Designing a minibinder against a FAS1-like dehydratase

An arginine on one of the target's strands meets two acidic side chains and a methionine from a single binder helix. The target is a FAS1-like dehydratase domain-containing protein from Sordariomycetes, and the binder is a helical protein of 70 residues. All structures and outcomes here come from computation, with no affinity measured.

Target sequence: MAVQCSTTGRHLRHLLRRPRCICSSAISPRFLTTGAAADAHEAADQMLRTFEGKTATRRQMIDGNQLQKLCITLGRKHLWPDLDVSTGTAPPRGTPLPPGYHLVYFTPSDLEGALGADGSDRTFNAPAPFTRRMWAGGRMRWFHEARLRVGEEVEERTKLVGATAKKSRDGSEMILVEVEKEFWGERGLSLVDQRSWIFRPEALPAAATTTRHDTRSNQPHAALTHGKSEVRDLRPQSTYSNAAAEGAFPERHLSWSPVALFRFSALTFNAHMIHYNESWTRSVEGHPNVVVHGPLNLITMMDYWRDVHGEGGRLHAKQVAYRALSPIYAGESYKISSSTSSDGGDGSSRNSEHPRHELLVKKGQTICMRGEILGHR

Starting binder: MLSREEKEEFLREMIEKLDERDREEARRIFRRYINGEISSRELKKALLNLVDSPEVIMDVVFLHRDFVGL

The predicted pose of the binder on its target:
Amino acid sequence: MAVQCSTTGRHLRHLLRRPRCICSSAISPRFLTTGAAADAHEAADQMLRTFEGKTATRRQMIDGNQLQKLCITLGRKHLWPDLDVSTGTAPPRGTPLPPGYHLVYFTPSDLEGALGADGSDRTFNAPAPFTRRMWAGGRMRWFHEARLRVGEEVEERTKLVGATAKKSRDGSEMILVEVEKEFWGERGLSLVDQRSWIFRPEALPAAATTTRHDTRSNQPHAALTHGKSEVRDLRPQSTYSNAAAEGAFPERHLSWSPVALFRFSALTFNAHMIHYNESWTRSVEGHPNVVVHGPLNLITMMDYWRDVHGEGGRLHAKQVAYRALSPIYAGESYKISSSTSSDGGDGSSRNSEHPRHELLVKKGQTICMRGEILGHR
Amino acid sequence: MLSREEKEEFLREMIEKLDERDREEARRIFRRYINGEISSRELKKALLNLVDSPEVIMDVVFLHRDFVGL
């Protein structure tokens, strides 16, 4: 109370002689460097200091409802040849996960405020200004005897494996980042999933801003039919000169509607706006339409392999190595095809215990994804 | 880990993908690794510094992992 006596004003002033206790725990630091870019070496060093030697863990139950929803989103009636998922009953406990289906589990758990401005998950990202992440590729290895099954509680363990600065001859900088995920089920290590990302600076050449007004890139060629997703196999002897197609495997023709992409974003809890927000994707990111998810492309490539080469589940995926090369957009038609390894092996690669297949995901002549899959019986 | 013969074959395949100007240096780097003069980490770093093509970079990162055990 200031009051207790106006003469206390004098005492109050005396008691406040430590106004320099303004320890101004300064909320506004004046020497924040803004816009100063770390070079690629400093950014890579920061990542190593922050993450090296640390393991990020998540635990989730592999629930059958998620698996059923994924199958439906992919247009599949059967998860496995003898397991119809369209009947309203989810895959039962003990059902093995197909290769690649782990990608819709272990979803982001961050509150919205931790997401990027574009809704993306920022876990393990490079520091500014290296904010443009590209999923360049990866490798997966499966341990069949410990394969994941519905009803298991599974632990995902993620480590930074490496961060390497690179400067191209033209002076452009990038950071090559490798992360490794281990998935531990009730029977031990089930899967190792190694991912490689390339981070580039935000600043782009003028080409990204000046030539994007060609409206022909947005023509709704696939939407003319119904705007629905399609997945259809084409056998070689039914469409071409058989001389070129002799011994060829079926080609799978695909397109994904925005509805399917929304469902996949929901299944993965993926809020990255390039997958569902057309205005953002065109105006900010410069794409002609919303982008098909990288994980969706990988899952469909693995689905093609197990459907065509998997012998009803008797041939298992042991390894995949893949590279993501070009985006696919909603409504675009593309195809998946395969061939056997040309190294010939020990008499017949088809009869080896570890057959090897090359897979191509193509949009016209553009290779969008390439994979090599090693199987085992 | 790949055998010495498998490493030699990988080198030959990788060399074919490189720009001509990079092939001699790539051979030198790979020979040093095969001869034990540099570690697998040093090999990866040296090759990544040399190559510029995104496809070749990914070949060094992904297919090369079979040699260096990352």

That arginine is the target's Arg323. Each mutant is built from and compared with the parent, the best design so far.

Q: Would swapping the binder's glutamate 55 to phenylalanine disrupt binding?

A: Yes, predicted binding suffers. Glu55, in helix 4, forms salt bridges with the target's Arg323 and Arg370, which an uncharged ring cannot do. That loss is a plausible cause, though the mutant cannot be placed reliably on the target.

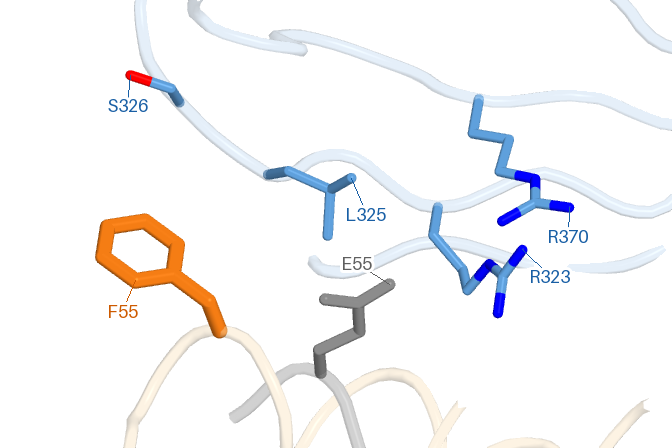
Glutamate 55 (gray) to phenylalanine (orange), with the target's Arg323, Leu325 and Arg370 in blue. These views use one predicted model apiece and draw its polar contacts as dashes; the text counts only contacts that most of the models share.

Q: Is aspartate 59 to tryptophan a swap I'd regret ordering?

A: Probably; modelled binding gets worse. Asp59 gives helix 4 another salt bridge to the target's Arg323. The mutant's placement is uncertain, but trading that charge for a bulky ring appears costly.

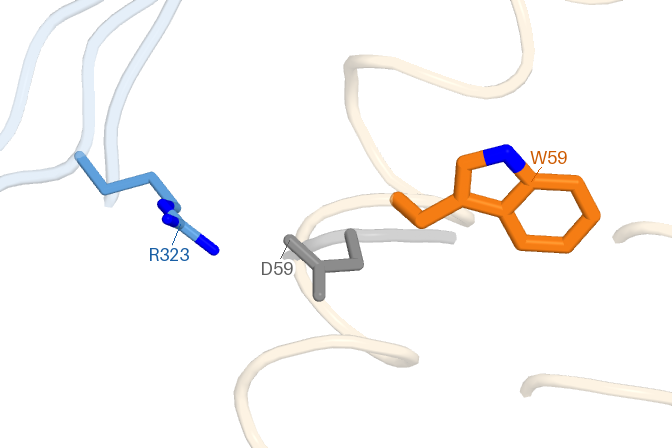
Aspartate 59 to tryptophan, overlaid on the parent's pose beside the target's Arg323.

Q: How would you characterise the impact of leucine 11 to phenylalanine on the bound state?

A: The modelled bound state is greatly stabilised, and this mutant becomes the parent. Neither side chain, in helix 1, makes lasting contact with the target. Elsewhere, the binder's Asp52 trades a hydrogen bond to the backbone of the target's Arg169 for one to Ser168. The binder's Met58 gains the target's Ser196, while its Phe62 leaves Gly137 and Ser196 for Ala321. The new ring may act indirectly, by adjusting how the helices pack.

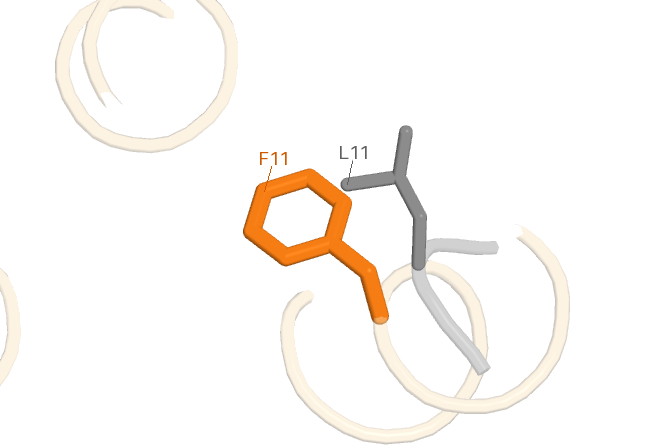
Leucine 11 to phenylalanine, with no target residue near enough to show.

Q: Would arginine 65 to lysine disrupt binding to the target?

A: Yes, binding is predicted to weaken. Arg65, in helix 4, lies against the target's Gln194 and hydrogen-bonds to it. Lysine instead forms a salt bridge with the target's Glu178, which apparently does not replace what arginine's broad, flat tip provides.

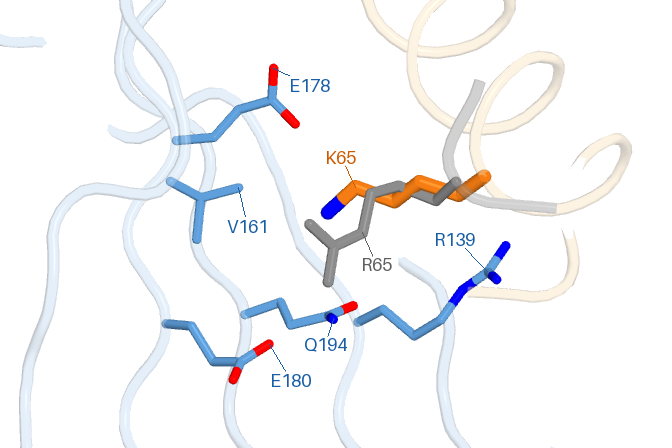
Arginine 65 to lysine, near the target's Glu178, Glu180 and Gln194.

Q: Would I regret ordering arginine 21 to leucine together with leucine 50 to glutamate?

A: Probably; computed binding declines. The binder's Arg21, in helix 2, rests against the target's Arg169 despite their like charges, and Leu50, in helix 3, grazes the same residue. Neither replacement holds a target contact. The binder's Val61 and Arg65 also lose their packing against the target's Leu176 and Gln194, respectively. The blame cannot be assigned to either swap alone.

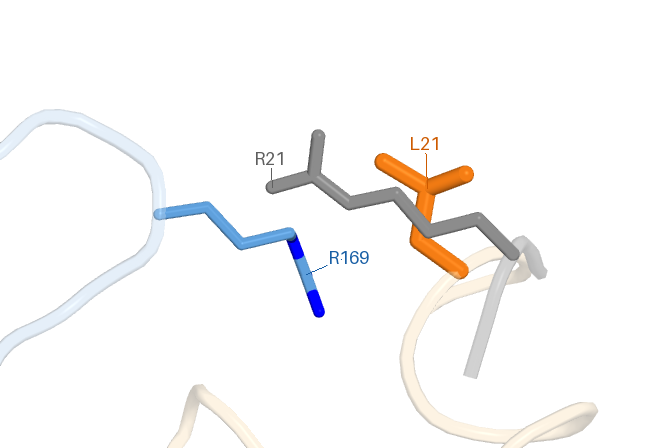
Arginine 21 to leucine beside the target's Arg169, with the parent overlaid on the mutant's pose.

Q: What does valine 56 to serine do to the bound state?

A: It is predicted to stabilise it, and the swap is carried forward. Position 56, in helix 4, has no persistent target contact before or after. The backbone of the binder's Leu50 gains a hydrogen bond to the target's Arg169, so the benefit may be indirect.

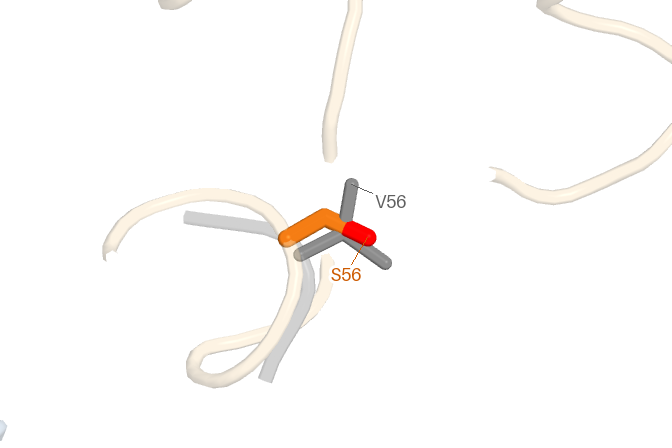
Valine 56 to serine, with no target residue within drawing range.

Q: Would glutamate 8 to arginine plus aspartate 19 to glutamate disrupt binding?

A: No, predicted binding looks undisturbed, and the parent stays. These binder positions, in helix 1 and the following loop, do not engage the target steadily in either form, which may explain the tolerance.

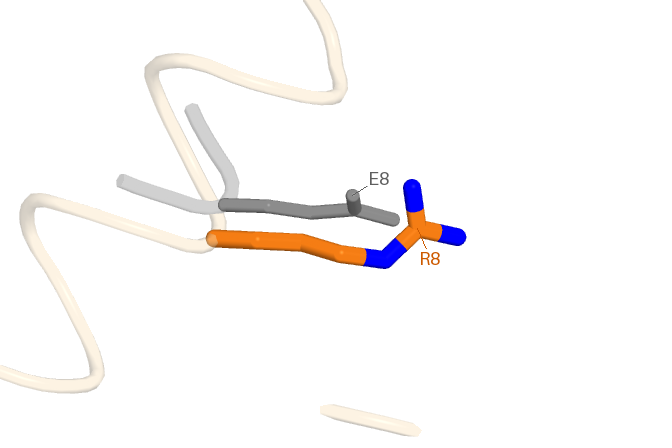
Glutamate 8 to arginine, with no target residue close enough to appear.

Q: Is phenylalanine 62 to tyrosine something I'd regret ordering?

A: Probably; binding is expected to worsen. Both rings, in helix 4, sit against the target's Gly138, Arg139, Ala321 and Arg323, and tyrosine adds hydrogen bonds to the target backbone at Gly138 and Tyr322. The binder's Glu55 gains a salt bridge and a backbone hydrogen bond to Arg323 but loses its packing against the target's Leu325. These contacts do not readily explain the decline.

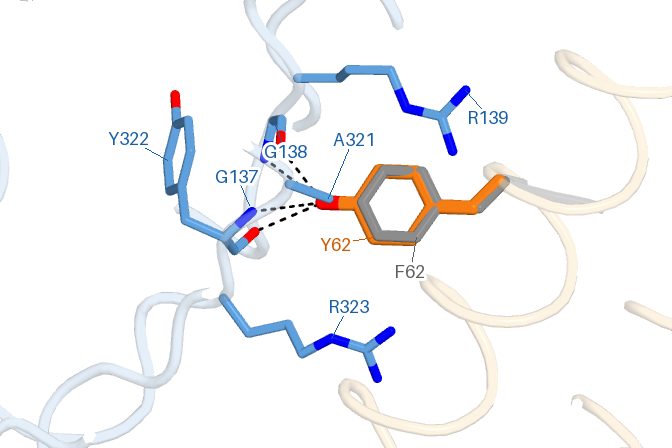
Phenylalanine 62 to tyrosine, among the target's Gly138, Arg139, Ala321, Tyr322 and Arg323.

Q: How do glutamate 55 to aspartate and phenylalanine 62 to lysine together affect the bound state?

A: Its computed stability is about the same, so neither swap is kept. Asp55 retains the target's Arg370 and Leu325, and makes a salt bridge and a backbone hydrogen bond to Arg323, which Glu55 only leans on in this parent. Lys62 gives up the ring's packing and just brushes Arg323, while the binder's Leu48 and Leu50 lose backbone hydrogen bonds. A gain may be cancelling a loss.

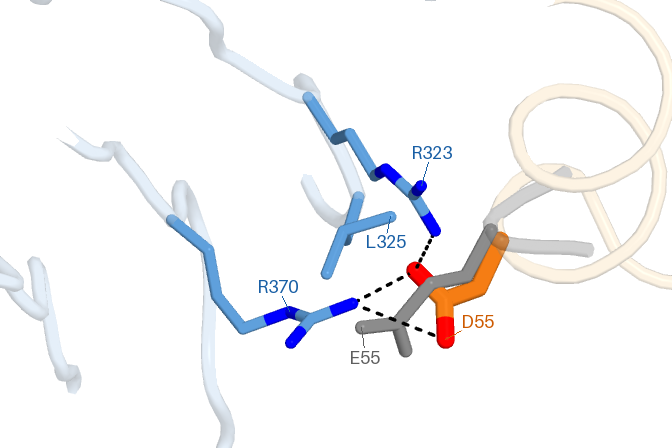
Glutamate 55 to aspartate, beside the target's Arg323, Leu325 and Arg370.

Q: Would leucine 48 to tryptophan disrupt binding?

A: Yes, predicted binding is far worse. Leu48, in helix 3, fits against the target's Thr164 and Leu176, with a backbone hydrogen bond to Lys166. Tryptophan keeps these and adds a hydrogen bond to the target backbone at Ala165, but the binder shifts. Its Asp52 loses the salt bridge to Lys166, and its Glu55 leaves the target's Leu325. The ring is probably too large for this spot.

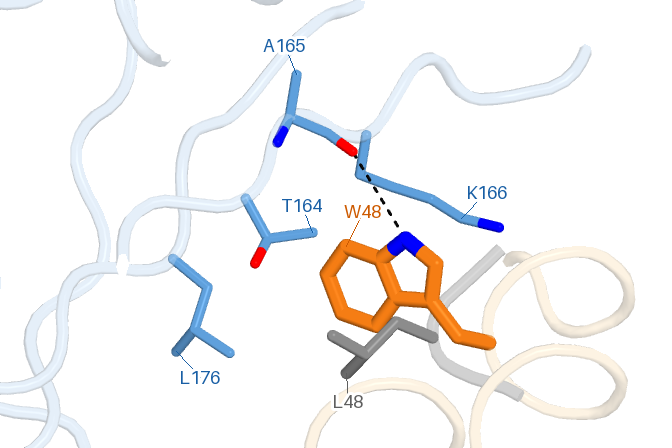
Leucine 48 to tryptophan, with the target's Thr164, Ala165, Lys166 and Leu176.

Q: Would I regret ordering proline 54 to isoleucine along with glutamate 55 to aspartate?

A: No, predicted binding improves, and both swaps enter the parent. Pro54, in helix 4, hardly reaches the target's Met134, whereas isoleucine covers a nonpolar patch of Met134, Ala136 and Leu325. Asp55 again pairs with both Arg323 and Arg370 of the target, where glutamate pairs only with Arg370. Both swaps look chemically useful, but neither is tested alone.

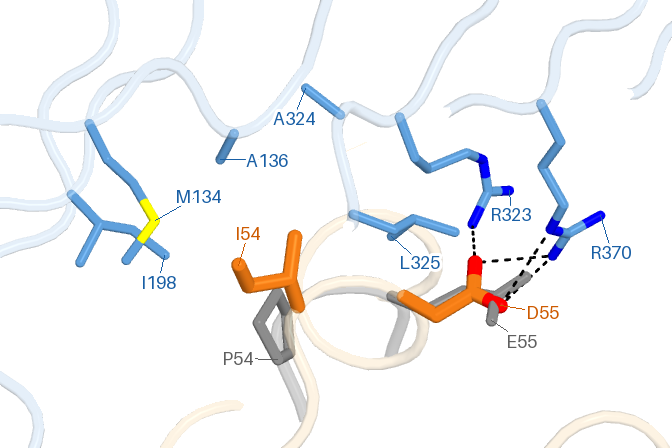
Proline 54 to isoleucine and glutamate 55 to aspartate, with the target's Met134, Ala136, Arg323, Leu325 and Arg370.

Q: How would you characterise the impact of leucine 50 to aspartate?

A: The modelled bound state is strongly destabilised. The backbone of the binder's Leu50 hydrogen-bonds to the target's Arg169, while Asp50 keeps no stable contact. Since aspartate has the same backbone atoms, its side chain may be unsettling the end of helix 3. The earlier mutant carrying glutamate here also fits a poor tolerance for acids.

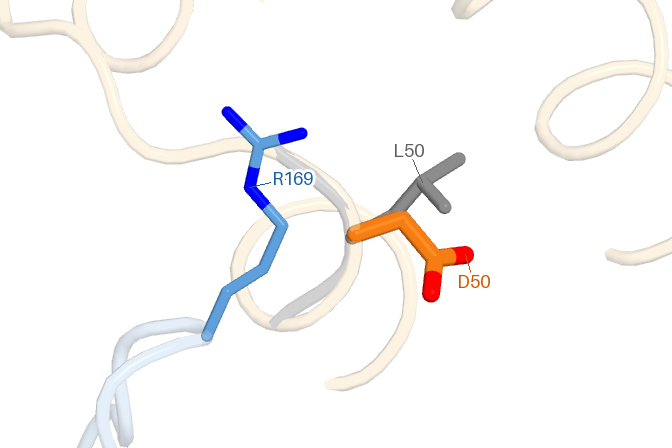
Leucine 50 to aspartate, near the target's Arg169.

Q: Would asparagine 49 to aspartate disrupt binding?

A: No, modelled binding is essentially unchanged, and the parent is retained. Asn49, in helix 3, hydrogen-bonds to the backbone of the target's Lys167, while aspartate only skims Ala165, Lys166 and Lys167. Either the bond matters little or the nearby lysines compensate by attracting the new charge, though both readings are guesses.

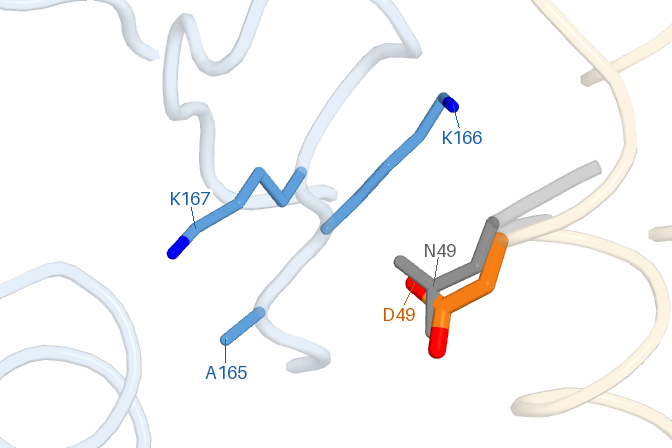
Asparagine 49 to aspartate, alongside the target's Ala165, Lys166 and Lys167.

Q: Is leucine 48 to isoleucine with methionine 58 to arginine an order I'd regret?

A: Very likely; predicted binding is much worse, and no dependable bound arrangement emerges. The binder's Met58, in helix 4, nestles against the target's Ala136, Gly137, Ser196 and Arg323, so arginine could push positive charge into a tight space beside another arginine. Isoleucine's different branching could also spoil the fit at position 48. The two effects cannot be separated.

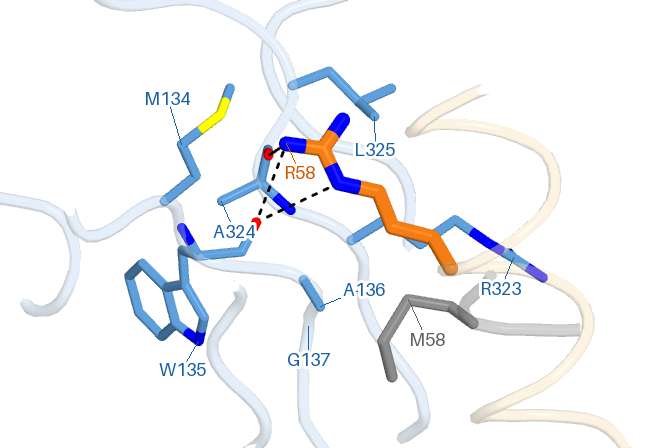
Methionine 58 to arginine, with the target's Met134, Ala136, Gly137 and Arg323.

The best design overall carries leucine 11 to phenylalanine, proline 54 to isoleucine, glutamate 55 to aspartate and valine 56 to serine. It is predicted to bind far better than the starting binder, with a confidently modelled interface.

Final binder: MLSREEKEEFFREMIEKLDERDREEARRIFRRYINGEISSRELKKALLNLVDSIDSIMDVVFLHRDFVGL

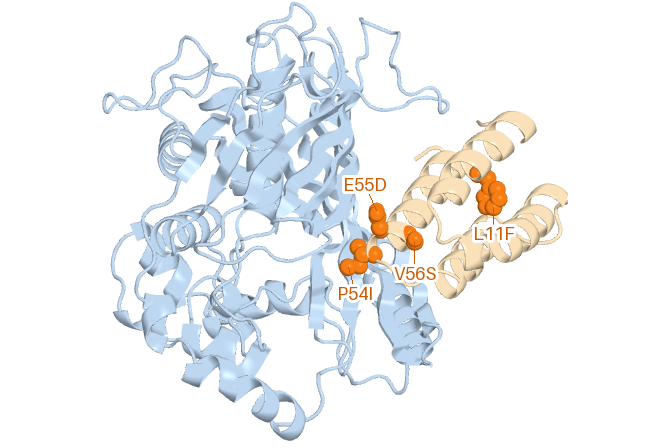
The final complex, with the target pale blue, the binder pale orange and the side chains that differ from the start as orange spheres.

For this target, the predictions favor a binder whose helices 3 and 4 lay nonpolar side chains across the strands: Leu48, Ile57 and Val61 on the target's Leu176, Ile54 and Met58 around its Ala136, and Phe62 by its Gly138 and Ala321. They also favor acids facing the target's basic residues, with Asp55 and Asp59 at Arg323, and Asp52 at Lys166 and Arg169. Arginine is preferred to lysine at binder position 65, and Phe11 and Ser56 help without steady target contact.

The predictions disfavor aromatic rings in place of the binder's acids at 55 and 59, tryptophan at 48, an acid at 50, tyrosine at 62 and possibly arginine at 58. An added hydrogen bond or salt bridge does not by itself ensure better predicted binding.